# Designing a nanobody against a Hexamita inflata profilin-superfamily protein

The target, a profilin-superfamily protein from Hexamita inflata, or possibly one domain of it: MISTGYAIMTIEEQKCNILTQNNIKFDEQNLLKLLVTREQAITIGMKINDQRYEVYQYEKKDGELQIQGRTQSMESGFAVVVIDKHLAITYYDYPLLAPSCIKWVKEQLIQVMKK

The starting nanobody, numbered sequentially along its chain: QVQLQESGGGLVQAGGSLRLSCAASERNFSIYIMGWFRQAPGREREFLAQINVILGLTYYAESVKDRTTISRDNAKNTVYLEMNNLNADDTGIYFCAADDDYDQLDPNKVDYWGQGTQVTVSS

Folding the sequences together gives this model.
Amino acid sequence: MISTGYAIMTIEEQKCNILTQNNIKFDEQNLLKLLVTREQAITIGMKINDQRYEVYQYEKKDGELQIQGRTQSMESGFAVVVIDKHLAITYYDYPLLAPSCIKWVKEQLIQVMKK
Amino acid sequence: QVQLQESGGGLVQAGGSLRLSCAASERNFSIYIMGWFRQAPGREREFLAQINVILGLTYYAESVKDRTTISRDNAKNTVYLEMNNLNADDTGIYFCAADDDYDQLDPNKVDYWGQGTQVTVSS
């Protein structure tokens, strides 16, 4: 496992259906609002384990939505990856870095989608 | 190539409601957002509402969110706009729009527009 914590879910009709959750707590309504628009995601940010993360990247690529953020101190980051109805969310504390953690959680997401 | 066809426009009494439909001609796996704009005479197209057709997430213009609902029926490739408590300022041509982006529909960058359907609100 190459992240501090993560969850994998499907999203249906404004509900998160959690499939896997490991060492992560977050507000599902906060998460759903991140997915609505870029401006809304940047404005509201994300709270994970009582820490506030600011969004700095909101990117669509190859049918995939990816959101990235970090704490003001930059000692922790988070990412969301959405493919079709499936979503992975992860956070990673120093010394873990975004590229490795995002790659790992996306691999977990894809494995769940194959089932 | 997707074609969007609006229906359900016409004359409506003030205080009444409208229910518009927008049918897509075929499935398009690249379209993630569908939504509605309207255009009053002499004005630019105004965003009303959108829905992510994969996730079901909705987003509304602040000016109409308290009386507007957008919904979808993916089996029919159709989205619906319901708006209640109409007044004269709601008169205009209502357009369906579709795009392959996860972000808010931008009227200058929309991939597909419908032909529009007239809604006229009378007193």

All structures and binding effects here are computed, so experiments might show something different.

## 1. I54V/D101E

Does I54V/D101E weaken the nanobody's predicted hold on the target? No, the hold is about the same, so the starting design remains the current lead. In CDR2, the shorter valine still rests against target D84 and K85. In CDR3, glutamate only grazes target K60, as aspartate did. Both mutations preserve the residue's chemistry.

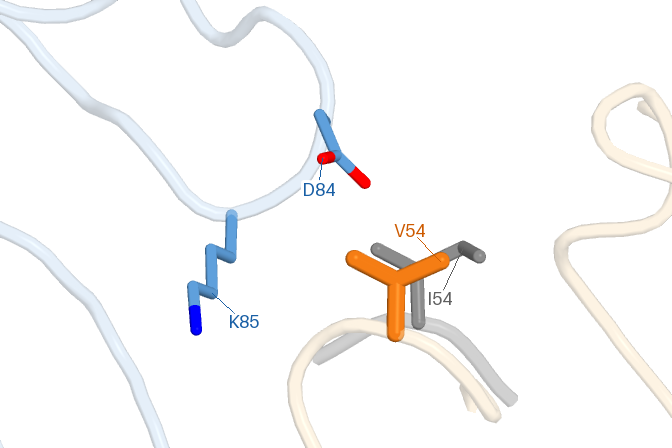
I54V beside target D84 and K85, with the old side chain gray, the new one orange and target residues blue. In every panel, a dashed line is a polar contact in that particular model; some don't hold up in repeat predictions, and the text doesn't count them.

## 2. D100R/D103R

Is it correct that D100R/D103R outperforms the current lead in predicted binding? No, it does far worse, with no reliable pose. These CDR3 aspartates form salt bridges, D100 with target K60 and D103 with target R38. Arginines would set positive charge against positive charge at both sites, a plausible cause.

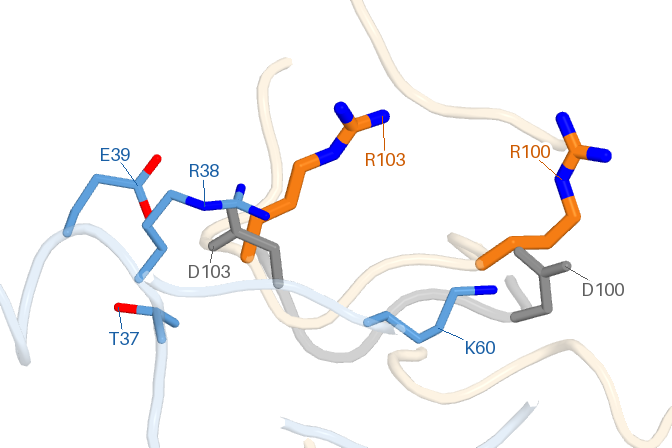
D100R and D103R with target T37, R38, E39 and K60.

## 3. D100R/Y102W

What is the predicted effect of D100R/Y102W on binding? Neutral. R100 gives up the salt bridge to target K60 but keeps its backbone hydrogen bond. In CDR3, W102 covers target K60 and L65 as tyrosine did, and its larger ring also reaches V82. A gain may be offsetting a loss, and neither mutation is kept.

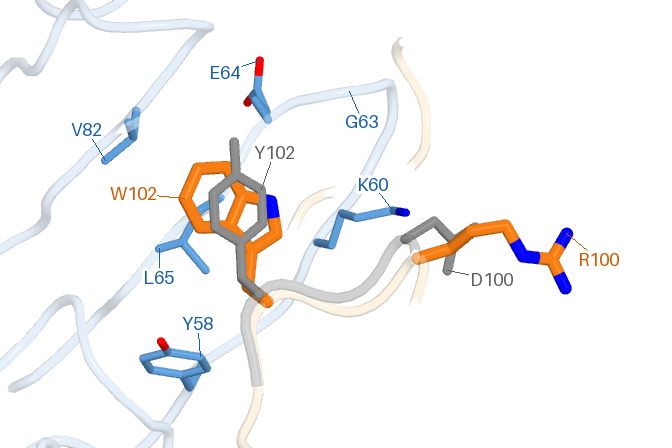
Y102W and D100R with target residues including K60, L65 and V82.

## 4. I33T/Y102F

If I33T/Y102F were built, would we expect it to beat the current lead? Probably not; it is predicted to fall short. CDR1 position 33 has no lasting target contact either way, and F102 still lies against target K60 and L65. The contacts leave the decline unexplained.

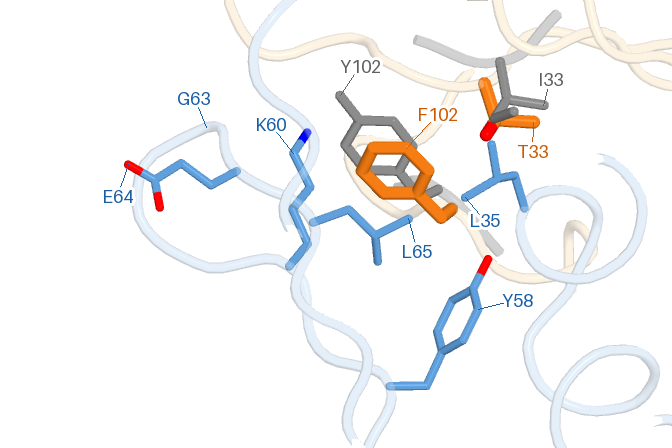
Y102F and I33T with target residues including L35, K60 and L65.

## 5. T58V/Y102T

Can you order T58V/Y102T without expecting to lose binding? No, predicted binding drops. CDR2 position 58 only brushes target Q14 and V36 with either side chain. Threonine at 102, however, loses the ring's contacts with target K60 and L65. The pose shifts, and binder D100 loses both of its bonds to K60, suggesting that the ring helps seat CDR3.

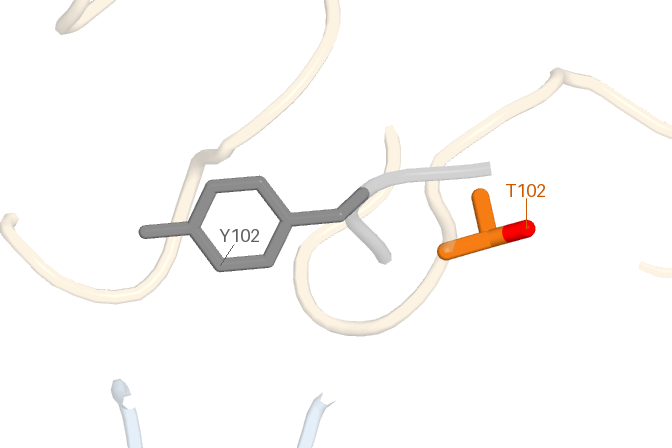
Y102T, with the old binder laid onto the new pose and no target residue near enough to draw.

## 6. Q50Y/D103Q

Does Q50Y/D103Q loosen the modelled grip on the target? Yes, greatly, and no dependable pose emerges. Binder D103 lies against target R38, pairs with its charge and hydrogen-bonds to its backbone. Neutral glutamine cannot supply that salt bridge. A bulky tyrosine at CDR2 position 50, at the edge of target V36 and T37, could also contribute.

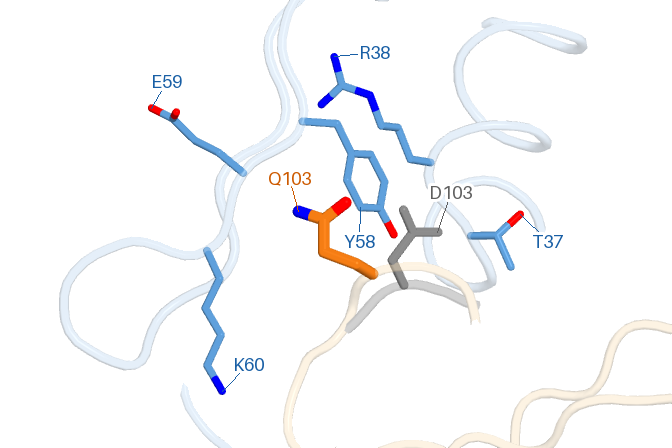
D103Q with target residues including T37, R38 and K60.

## 7. L55V/Y102F

Is it fair to say that L55V/Y102F improves on the current lead's predicted binding? No, it falls far behind and has no trustworthy pose. In CDR2, L55 sits on target I11 and V82, hydrophobic strand residues that a shorter valine may struggle to reach. Y102F also appears in the weaker variant 4, so valine cannot take all the blame.

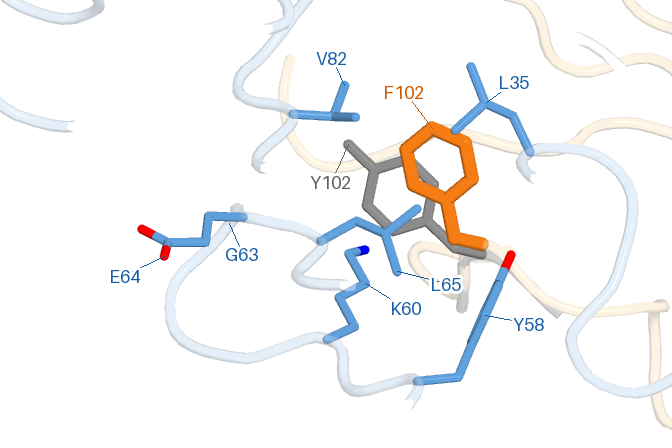
Y102F with target residues including K60, L65 and V82.

## 8. L55F/D100R

What, does L55F/D100R do to predicted binding? It lowers it. F55 keeps target I11 and V82, adds L35 and K85, and makes a backbone hydrogen bond with Q14. R100 again lacks the salt bridge to target K60. Either that loss or an awkward fit of the ring could be responsible; touching more residues does not ensure a better design.

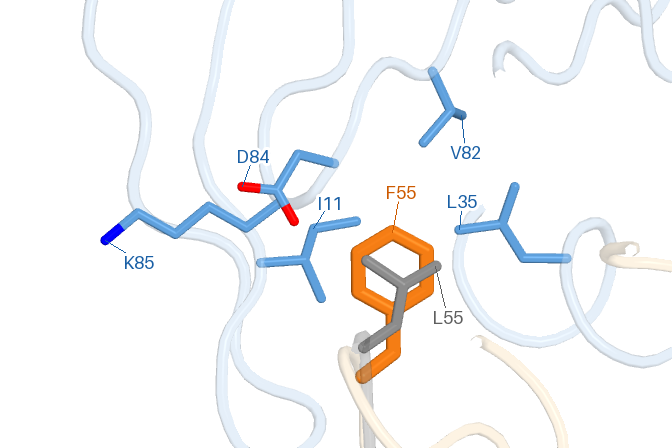
L55F with target I11, L35, V82, D84 and K85.

## 9. Y32D/D100E

Would Y32D/D100E, once built, be expected to beat the current lead? Probably not; they come out about even. In CDR1, Y32 leans on target K60, which D32 scarcely reaches. E100 keeps the backbone hydrogen bond to K60 but, despite its charge, forms no salt bridge. The ring at 32 and this bridge both seem dispensable here.

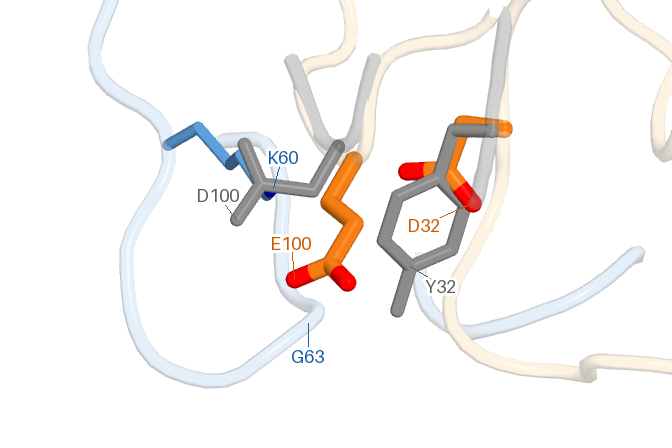
Y32D and D100E with target K60 and G63.

## 10. G56V/D101S

Is G56V/D101S safe to order if you want to preserve predicted binding? No, binding likely drops. In CDR2, V56 gains a backbone hydrogen bond to target Q14, while S101 stays at the fringe of target K60. The contacts offer no cause, though replacing a flexible glycine may strain the loop.

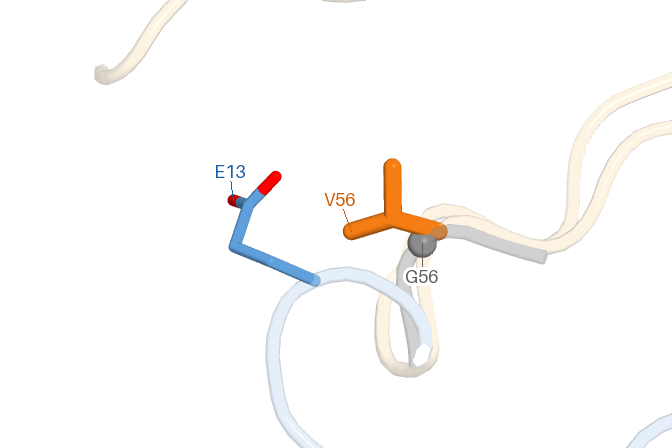
G56V beside target E13.

## 11. L57D/Y102P

Does L57D/Y102P reduce the predicted hold on the target? Yes, sharply, leaving no credible pose. In CDR2, L57 nestles against target Q14 and the helix residues L32 and L35, a largely greasy surface ill suited to aspartate. Proline removes the aromatic ring from target K60 and L65 and restricts the CDR3 backbone. Either could be damaging.

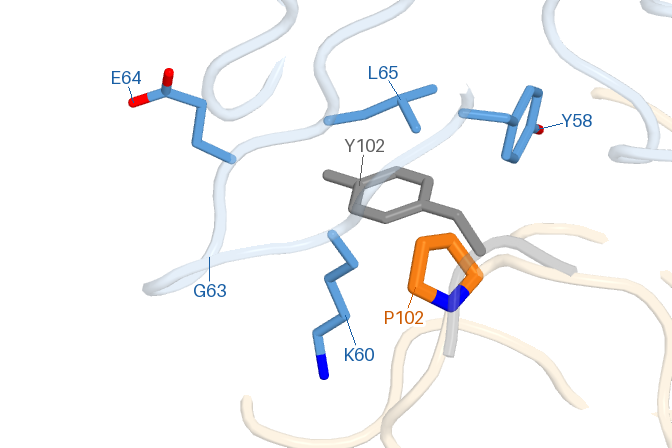
Y102P laid onto the earlier design's pose, with target residues including K60 and L65.

## 12. I54H/D100T

Is it correct that I54H/D100T outdoes the current lead in modelled binding? No, it underperforms. H54 gains a hydrogen bond to target D84 but loses touch with K85. T100 makes no stable target contact, so both of its predecessor's bonds to K60 disappear. The new hydrogen bond apparently does not make up for these losses.

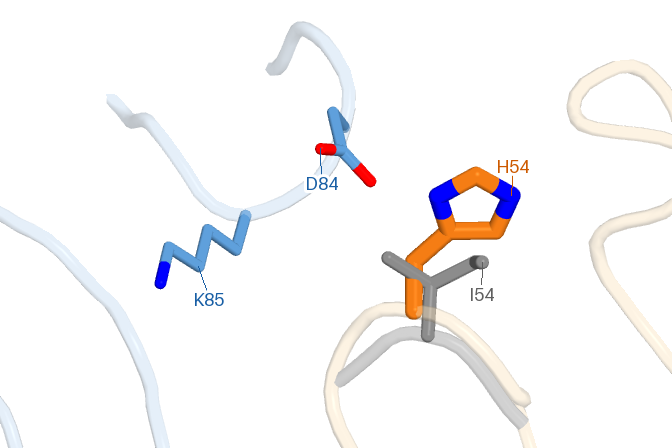
I54H with target D84 and K85.

## 13. F29S/Y102W

What is the predicted effect of F29S/Y102W? Positive, and this variant becomes the current lead. CDR1 position 29 has no lasting target contact before or after. W102 again adds target V82 to K60 and L65, while binder L55 and T58 gain hydrogen bonds to target E13 and Q14, respectively. Broader hydrophobic coverage is a plausible reason, though an indirect effect of S29 is possible.

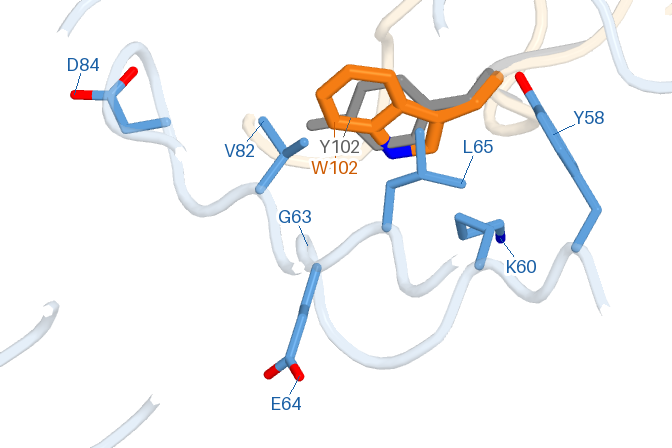
Y102W with target residues including Y58, K60, L65 and V82.

## 14. I54T/W102T

If you built I54T/W102T, should you expect it to beat the current lead? Probably not; its predicted binding is weaker. T54 still meets target D84, but T102 loses K60, L65 and V82. Binder D100 also loses its backbone bond to target K60, and D103 its salt bridge to target R38. As in variant 5, removing the ring seems to unsettle its neighbors.

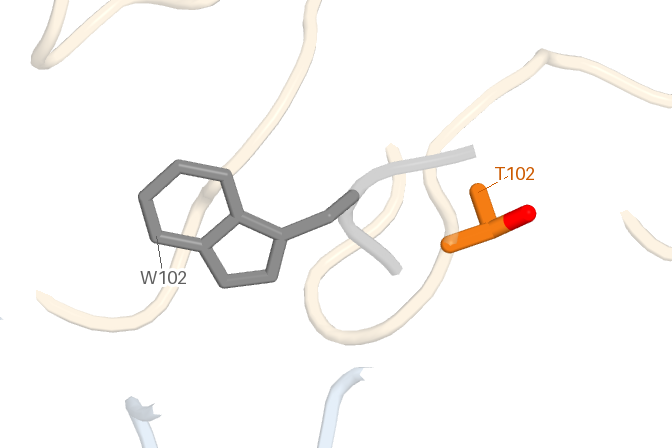
W102T, with the old binder laid onto the new pose and no target residue within drawing range.

## 15. I54V/L57M

Can you order I54V/L57M without expecting a loss of binding? Yes, predicted binding holds steady, and the current lead stays. V54 retains target D84. M57 keeps target L35 and trades Q14 and L32 for V36, while nearby CDR2 hydrogen bonds rearrange. A flexible hydrophobic side chain appears to be an adequate substitute on this helix.

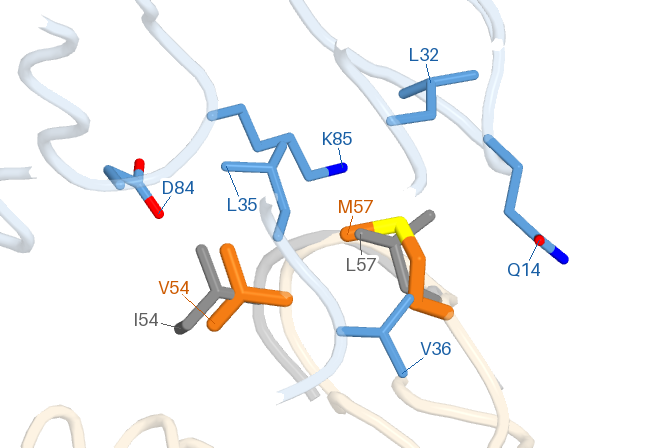
L57M and I54V with target Q14, L32, L35, V36, D84 and K85.

## 16. D100I/D103V

Does D100I/D103V weaken the computed hold on the target? Yes, the hold is reduced. I100 preserves the backbone hydrogen bond to target K60, which needs no acidic side chain. V103 loses every interaction with target R38, including the salt bridge. That makes position 103 the likelier cause, although the two are not tested separately.

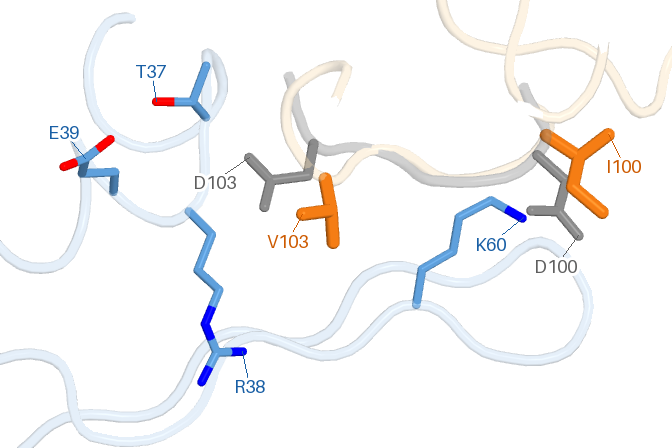
D103V and D100I with target T37, R38, E39 and K60.

## 17. L55Y/G56K

Is it true that L55Y/G56K outperforms the current lead in predicted binding? No, it does much worse, and its pose is uncertain. In the current lead, L55 fits against target I11, L35 and V82, where tyrosine would add bulk and a polar hydroxyl. Lysine might seem to suit nearby target E13, but it removes the loop's glycine.

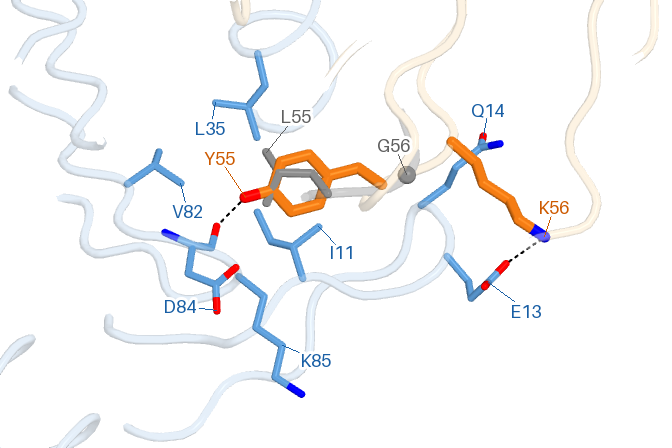
L55Y and G56K with target residues including I11, E13, L35 and V82.

## 18. L57V/D101A

What verdict describes the predicted effect of L57V/D101A? Negative. V57 touches only target V36, giving up Q14, L32 and L35, and A101 loses a marginal contact with target K60. Since methionine retains L35 and is tolerated, valine may simply be too short, though losing the charge at 101 could also matter.

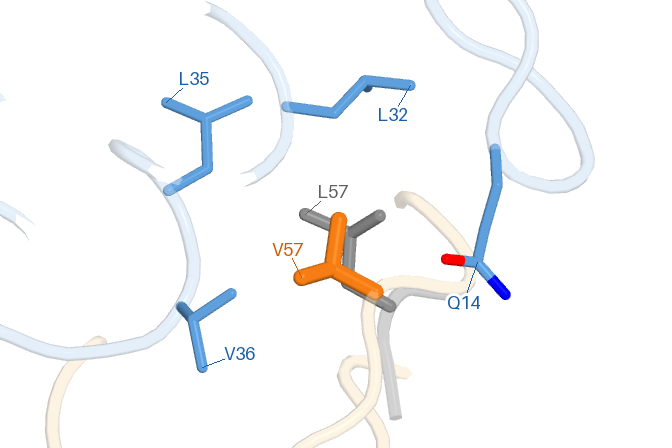
L57V with target Q14, L32, L35 and V36.

## 19. Y32K/Q104R

Assuming Y32K/Q104R were built, would it beat the current lead? Most likely, yes: predicted binding is far better, and both mutations are kept. K32 only skims target G63, as tyrosine does in the design it replaces. In CDR3, R104 rests on target T37 as glutamine did. The new contacts come from binder W102, which meets target E64 and hydrogen-bonds to the backbone of G63. Added positive charge may suit nearby target acids, but the contacts do not show which mutation drives the gain.

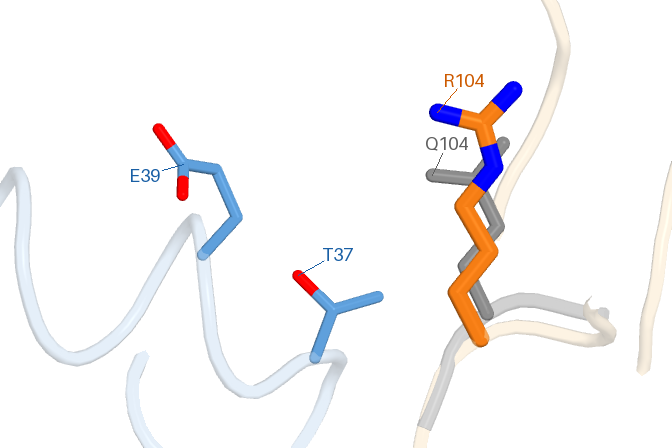
Q104R with target T37 and E39.

## What this target favors

The best design overall carries F29S/Y32K/Y102W/Q104R, with a confidently modelled interface and far better predicted binding than the start.

Its sequence: QVQLQESGGGLVQAGGSLRLSCAASERNSSIKIMGWFRQAPGREREFLAQINVILGLTYYAESVKDRTTISRDNAKNTVYLEMNNLNADDTGIYFCAADDDWDRLDPNKVDYWGQGTQVTVSS

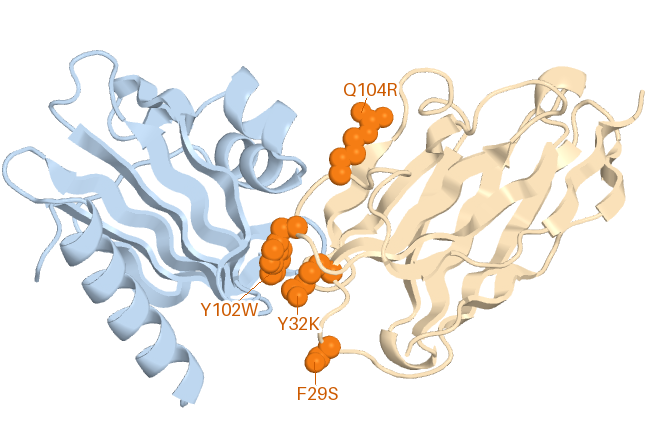
The final complex, with the target pale blue, the binder pale orange and side chains that differ from the start as orange spheres.

Because every variant pairs two mutations, single-position preferences are inferences. In CDR3, the predictions favor a large aromatic at 102, especially tryptophan, over target K60, E64, L65 and V82. They also favor aspartate at 103 against target R38. D100 pairs with target K60 but appears more replaceable. K32 and R104 are favored as a pair.

In CDR2, the predictions favor medium-sized hydrophobic side chains: isoleucine or valine at 54 beside target D84 and K85, leucine at 55 on target I11 and V82, and leucine or methionine at 57 on target L35. Binder Y59, on target V36 and T37, and framework R72, paired with target E13, complete the interface but are never varied.

The predictions argue against losing the ring at 102 or the acid at 103, resizing L55, replacing G56, and putting a short or charged side chain at 57.